The site on the phage PhiH1 repressor protein, from Halobacteria, poses a mixed chemical problem. Leucines, methionines and prolines lie among acidic side chains, across both helices and loops, so a binder must cover greasy surface without stranding the charges beside it. The binder here is a nanobody, and both chains are numbered sequentially. All structures and binding effects are computational estimates that only experiments could confirm.

Target sequence: MVPADPSILEFLHSARDPYGDPAILSPSTVSKNVPFGADHVGTRLREDLQDNGLVEQTERGYYRLTPMGDRLMSGEIRPDELSDG

Starting nanobody: QVQLQQSGGGLVQAGGSLRLSCAASGRTFSLFFIGWFRQAPGKEREFVGGINLVSGSTTYADSVRGRFTISRDDAKATVYLQMNSLKPEDTAVYYCATVGLRSRGSPNGVYYIWGQGTQVTVSS

Predicted starting complex, target first:
Amino acid sequence: MVPADPSILEFLHSARDPYGDPAILSPSTVSKNVPFGADHVGTRLREDLQDNGLVEQTERGYYRLTPMGDRLMSGEIRPDELSDG
Amino acid sequence: QVQLQQSGGGLVQAGGSLRLSCAASGRTFSLFFIGWFRQAPGKEREFVGGINLVSGSTTYADSVRGRFTISRDDAKATVYLQMNSLKPEDTAVYYCATVGLRSRGSPNGVYYIWGQGTQVTVSS
Repeated sequence: MVPADPSILEFLHSARDPYGDPAILSPSTVSKNVPFGADHVGTRLREDLQDNGLVEQTERGYYRLTPMGDRLMSGEIRPDELSDG
Repeated sequence: QVQLQQSGGGLVQAGGSLRLSCAASGRTFSLFFIGWFRQAPGKEREFVGGINLVSGSTTYADSVRGRFTISRDDAKATVYLQMNSLKPEDTAVYYCATVGLRSRGSPNGVYYIWGQGTQVTVSS
């Protein structure tokens, strides 16, 4: 986890489509709204955030929060949804 | 990475109040969530409430809504659980938790980082 990750996750959490679901966004769009460059944002989305199941790629260059990522940012994660460390 | 140290538990009479503390240390700049959980004897661990540390938004279980309040002090990297109007049913070990991300080359998946737990006992 790096300093960019909380900002990226919260921005993705705040962005909604007309049905209330997480919006589909590019790294370029996310980087306009967080204090990190598009290359760094893109690396975070593609790698650790996706590998940990918090975001998903919907098509090349586009990402959104997964249902798990959305629940996590909403504070709705239950003890049985995550492994113990 | 991040460690959580709890304090503030104890014995209190029904109707009383306690404030629990959850102090984070280590790589605290990456924290985005702190949750409170509790486990009574013979029961499964249950969610009590949580705070999104980026937005400041809080969420509470129905059983504690209106009686418990989560707050934070960013300068101290500490989250508080203010427990008011306590009932014997609130007796439990209380845990705070945050989440960590696994890096490439480790088992994948988000995981909880738990505080050590603190006993709260509410006498009738």

The first step is Phe29→Val/Arg104→Ser/Tyr112→Phe. In CDR1, Phe29 rests on target Pro3. In CDR3, Arg104 forms a salt bridge with target Asp51, while Tyr112 packs against target Pro79 and Leu82 and hydrogen-bonds to the Arg78 backbone. The variant comes out ahead in the prediction and becomes the working design. Val29 only grazes Pro3 and Ser104 has no steady partner. Phe112 loses the Arg78 bond but keeps its backbone pairing with target Ser83 and Gly85 and adds Ile77, a nonpolar neighbour that may suit a ring without a hydroxyl.

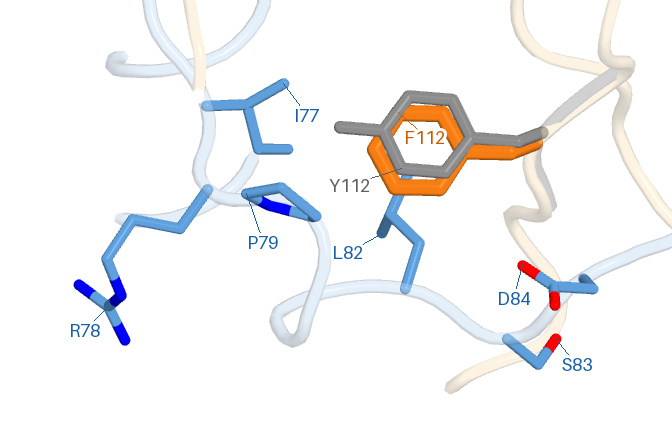
Tyr112→Phe near target Ile77, Arg78, Pro79 and Leu82, with the old side chain gray, the new one orange and target residues blue. Here and below, any dashes link polar atoms that lie close in one sampled model; a bond that most other predictions lack is treated as absent in the text.

Next is Asn52→Ser/Tyr111→Arg. The binder's Asn52, in CDR2, hydrogen-bonds to target Glu10 and the Met73 backbone; Tyr111 lies against target Asp84 and Gly85. The prediction puts this pair ahead, and both are kept. Ser52 packs on Met73 without those bonds, and Arg111 just brushes Asp84. A smaller residue might let CDR2 settle, or the positive charge might suit the acidic tail.

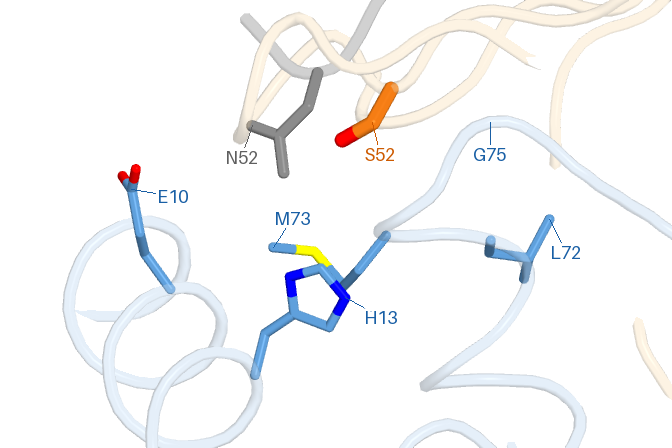
Asn52→Ser beside target Glu10 and Met73.

In Ser30→Thr/Ser55→Gly/Pro107→Leu, Ser30 starts out grazing target Met1, Ser55 bonds to the target's Met73 backbone, and Pro107 has no steady contact. The result comes out far behind in the prediction. Thr30 packs on Met1 and Leu107 skims target Asp51, but Gly55 loses its bond. That loss, or looser loops, could be responsible.

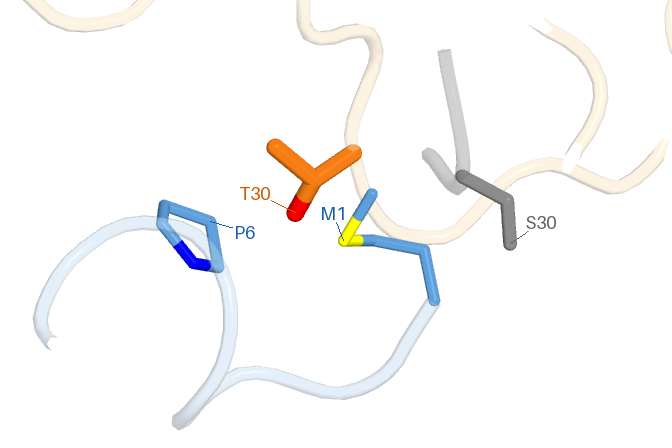
Ser30→Thr near target Met1 and Pro6.

Val29→Phe/Phe33→Tyr/Ser57→Arg alters a light touch on target Met1, a ring covering target Leu72, Gly75, Glu76 and Ile77, and a contact with target Ser74, respectively. This variant also lands far behind in the prediction. Phe29 adds nothing, Arg57 reaches target His13, and Tyr33 lets go of Glu76. The added hydroxyl may fit poorly, though its effect is not isolated.

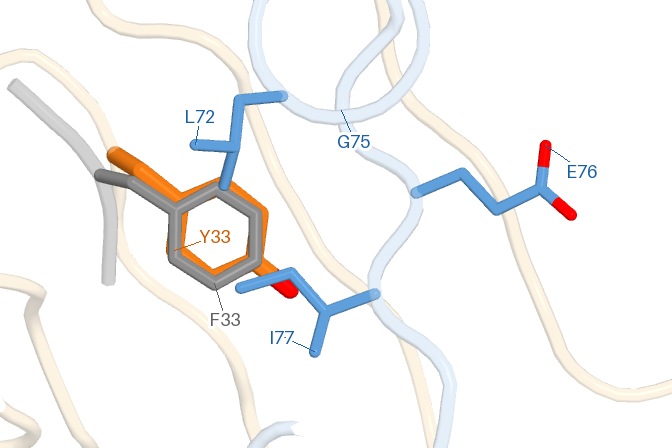
Phe33→Tyr against target Leu72, Gly75, Glu76 and Ile77.

The following step is Ser52→Phe/Ser106→Asn/Val110→Ile. Ser52 sits on target Met73, Val110 on target Met68, and Ser106 has no regular partner. The prediction places it far behind, with no reliable binding arrangement. Crowding at position 52 is plausible, but there are no contacts to check.

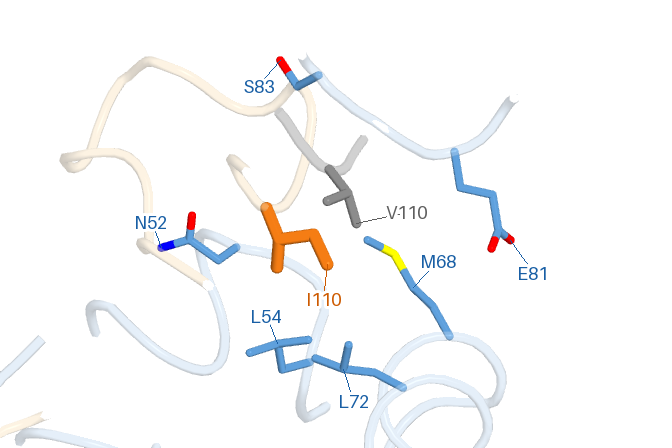
Val110→Ile near target Asn52, Leu54 and Met68.

Ser30→Ala/Ser52→Gly/Thr59→Pro replaces the residues beside target Met1 and Met73, along with a threonine that bonds to the target's Ser74 backbone and packs on Gly75 and Glu76. It comes out far behind in the prediction, and the model cannot place it with confidence. Proline cannot donate that bond and may distort the strand.

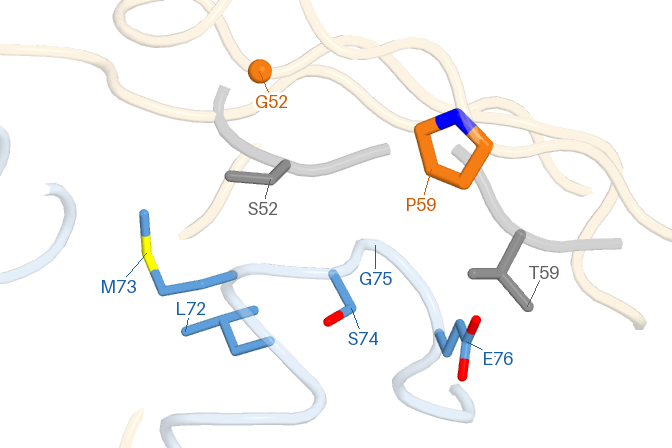
Thr59→Pro and Ser52→Gly along the target stretch from Leu72 to Glu76.

Ser30→Asn alone changes a residue at the edge of target Met1. It comes out about level in the prediction, and serine stays. Asn30 touches Met1 just as lightly, suggesting some room for polar alternatives.

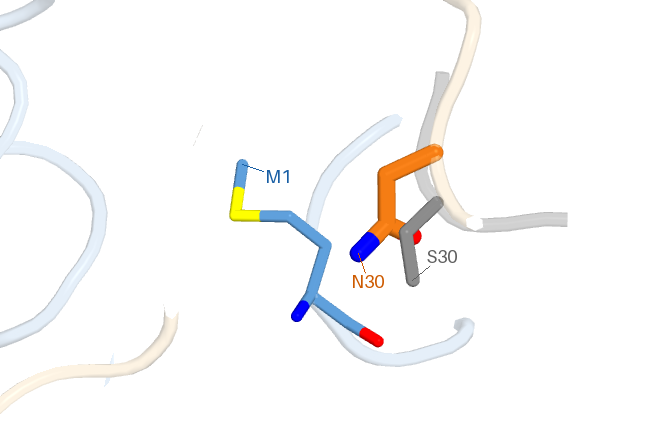
Ser30→Asn beside target Met1.

With Ser52→Ile/Pro107→His, the serine on target Met73 changes together with a proline lacking steady contacts. The pair falls far behind in the prediction and yields no dependable complex. Branched isoleucine may fit badly, or CDR3 may need its proline.

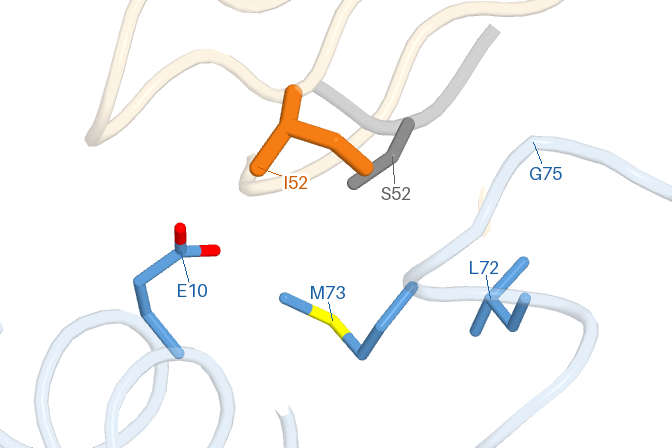
Ser52→Ile near target Glu10 and Met73.

Val29→Ser replaces a side chain that only grazes target Met1. In the prediction it comes out behind. Ser29 has no steady contact, but so small a loss hardly explains the result.

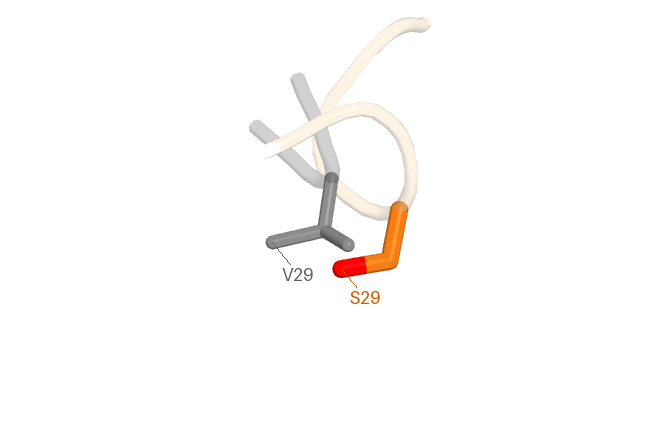
Val29→Ser, with no target residue close enough to be drawn.

Phe32→Leu changes a CDR1 ring packed against target Met1, Leu54 and Leu72. This substitution comes out ahead in the prediction and joins the working design. Leu32 keeps only Met1, while the binder's Ser104 gains a hydrogen bond to target Asp51. Less bulk may let neighbouring loops seat better.

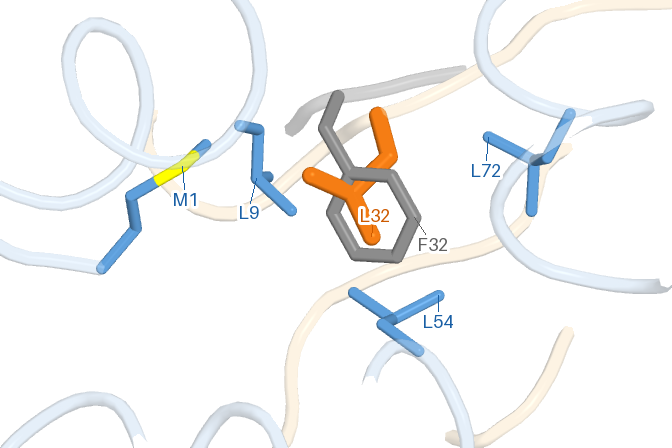
Phe32→Leu among target Met1, Leu9, Leu54 and Leu72.

The next step is Ser52→Arg/Thr59→Asp/Leu101→Tyr. Ser52 contacts target Met73, Thr59 holds target Ser74 and Glu76, and Leu101 in CDR3 packs on target Met1, Leu49 and Asn52. The prediction leaves it behind. Arg52 reaches target Glu10 and Tyr101 bonds to target Asp5, but the nanobody shifts: Asp59 loses contact, and Phe33 leaves the target's Gly75 to Ile77 stretch. The new contacts apparently fail to repay those losses, and Glu76 may repel the aspartate.

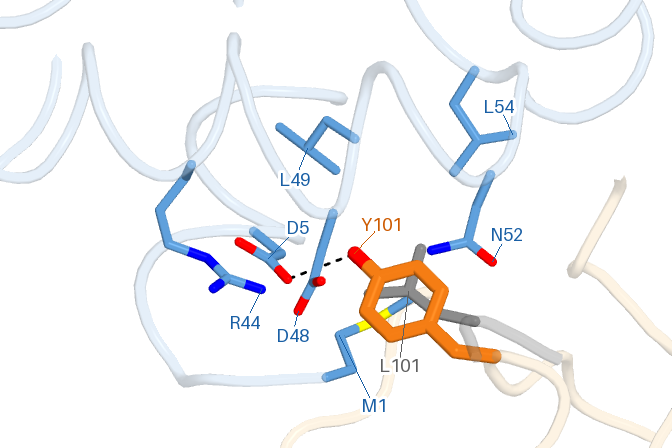
Leu101→Tyr near target Met1, Asp5, Asp48, Leu49 and Asn52.

Arg102→Gly strips the side chain from a residue whose backbone bonds to target Asn52. It comes out behind in the prediction. That bond survives, but the binder's Ser104 loses its bond to target Asp51. Glycine may loosen CDR3, and it removes a positive charge near an acidic helix.

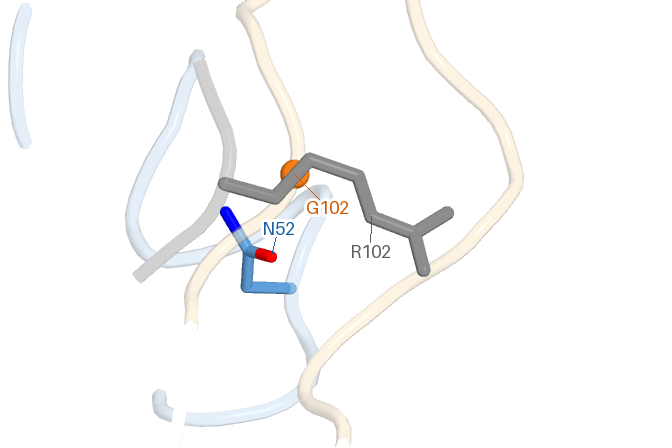
Arg102→Gly beside target Asn52.

In Gly50→Ile/Ser55→Thr/Ser104→Asn, Gly50 lies just within reach of target Gly75, Ser55 bonds to the target's Met73 backbone, and Ser104 bonds to target Asp48 and Asp51. The trio ends far behind in the prediction, without a trustworthy placement. Each substitution adds bulk where space may be short.

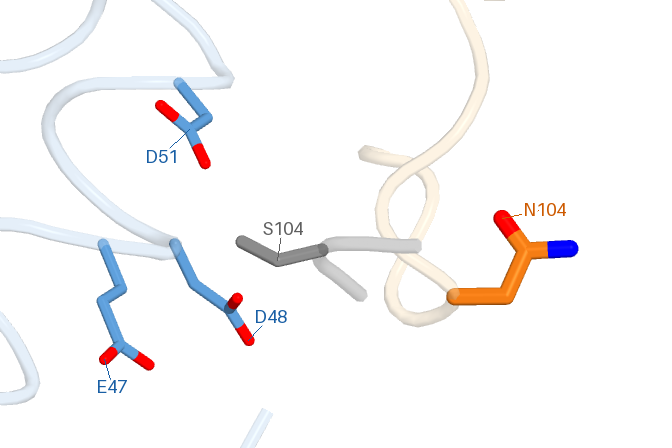
Ser104→Asn near target Glu47, Asp48 and Asp51.

Asn108→Ser/Val110→Leu changes CDR3 residues that currently make no steady contact. The variant trails the working design in the prediction. Leu110 packs on target Met68 and its backbone bonds to target Ser83, while Ser108 stays free and the binder's Val99 loses target Leu72. These contacts offer no clear explanation.

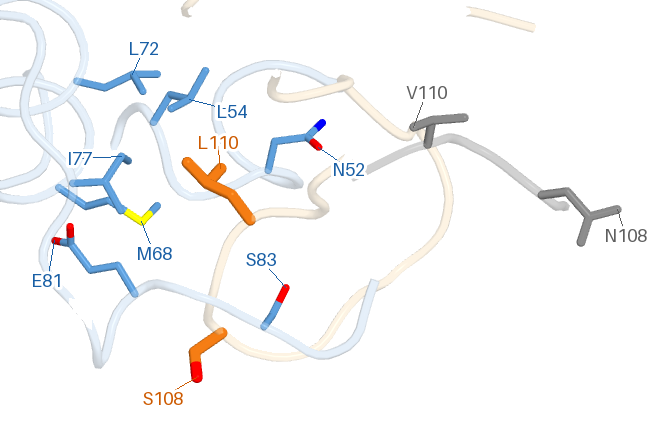
Val110→Leu and Asn108→Ser, with target Asn52, Leu54, Met68 and Ser83.

Ser52→Glu/Ser55→Ala/Thr59→Gln rewrites the CDR2 residues holding target Met73, Ser74 and Glu76. The prediction puts it far behind and finds no convincing fit. Likely costs include the lost hydroxyls and a carboxylate near target Glu10.

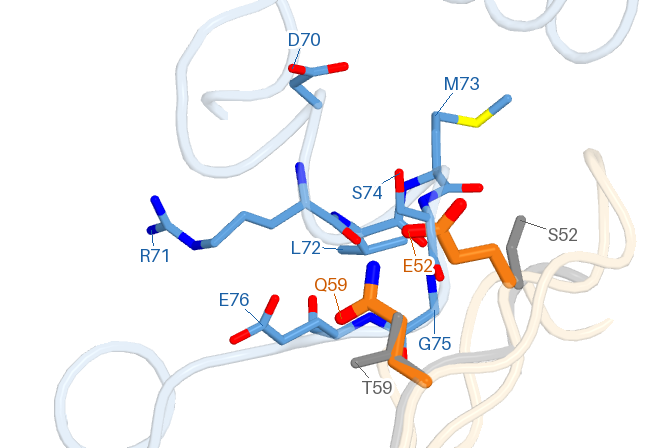
Thr59→Gln and Ser52→Glu near target Met73, Ser74 and Glu76.

In Val29→Ser/Ser103→Pro/Val110→Leu, Val29 skims target Met1, Ser103 skims target Asp48, and Val110 lacks a steady partner. The combination comes out ahead in the prediction and is carried forward. Ser29 and Pro103 remain peripheral, but Leu110 now packs against target Asn52, Leu54, Met68 and Leu82, and the binder's Ser30 bonds to the Met1 backbone. Ser29 and Leu110 each appeared in a losing variant, so context seems to matter; proline may shape CDR3 so that the leucine seats.

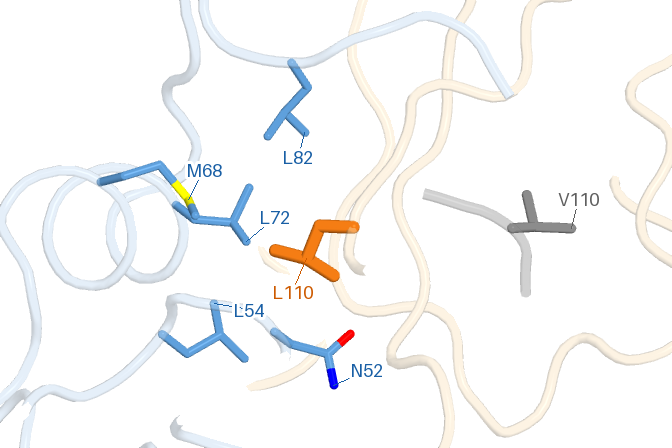
Val110→Leu among target Asn52, Leu54, Met68 and Leu82.

Leu101→Pro/Gly109→Phe/Phe112→Tyr changes a leucine on target Met1, Asp5, Leu49 and Asn52, a glycine grazing that asparagine, and the ring paired with the target's tail. It comes out far behind in the prediction. Pro101 and Phe109 make only glancing contact, Arg102 loses its backbone bond, and Tyr112 loses target Pro79 and the pairing with Ser83 and Gly85. Tyrosine made that pairing in the starting design, so a distorted CDR3 seems likelier than the hydroxyl alone.

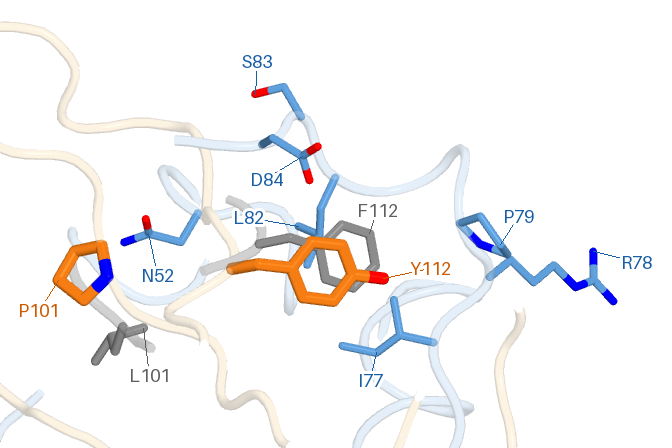
Phe112→Tyr and Leu101→Pro, with target Asn52, Ile77, Pro79, Leu82 and Ser83.

The best design carries Phe29→Ser/Phe32→Leu/Asn52→Ser/Ser103→Pro/Arg104→Ser/Val110→Leu/Tyr111→Arg/Tyr112→Phe. It comes out far ahead of the start in the prediction, with a confidently modelled interface.

Final nanobody: QVQLQQSGGGLVQAGGSLRLSCAASGRTSSLLFIGWFRQAPGKEREFVGGISLVSGSTTYADSVRGRFTISRDDAKATVYLQMNSLKPEDTAVYYCATVGLRPSGSPNGLRFIWGQGTQVTVSS

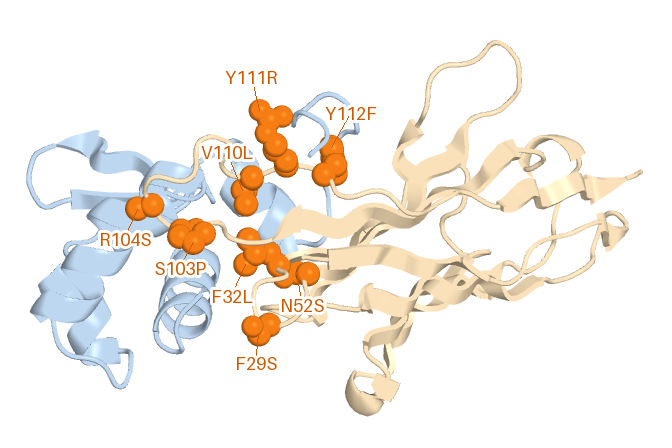
The final complex, target pale blue and binder pale orange, with side chains that differ from the start shown as orange spheres.

The predictions favor nonpolar side chains of fitting size on this target's greasy patches: Leu32 and Leu101 around target Met1, Phe33 over target Leu72 to Ile77, Leu110 against target Leu54, Met68 and Leu82, and Phe112 against target Ile77 and Pro79. They favor small hydroxyl residues at the polar edges, with Ser52, Ser55 and Thr59 along target Met73 and Ser74, and Ser104 at target Asp48 and Asp51. Arg111 and Trp114 meet target Asp84, and Arg102 appears worth keeping even though only its backbone makes a steady bond.

The predictions argue against bulk or negative charge in CDR2, and against glycine at 102 or proline at 101. Most of these preferences rest on grouped substitutions; the clearest single lessons are leucine over phenylalanine at 32 and arginine over glycine at 102.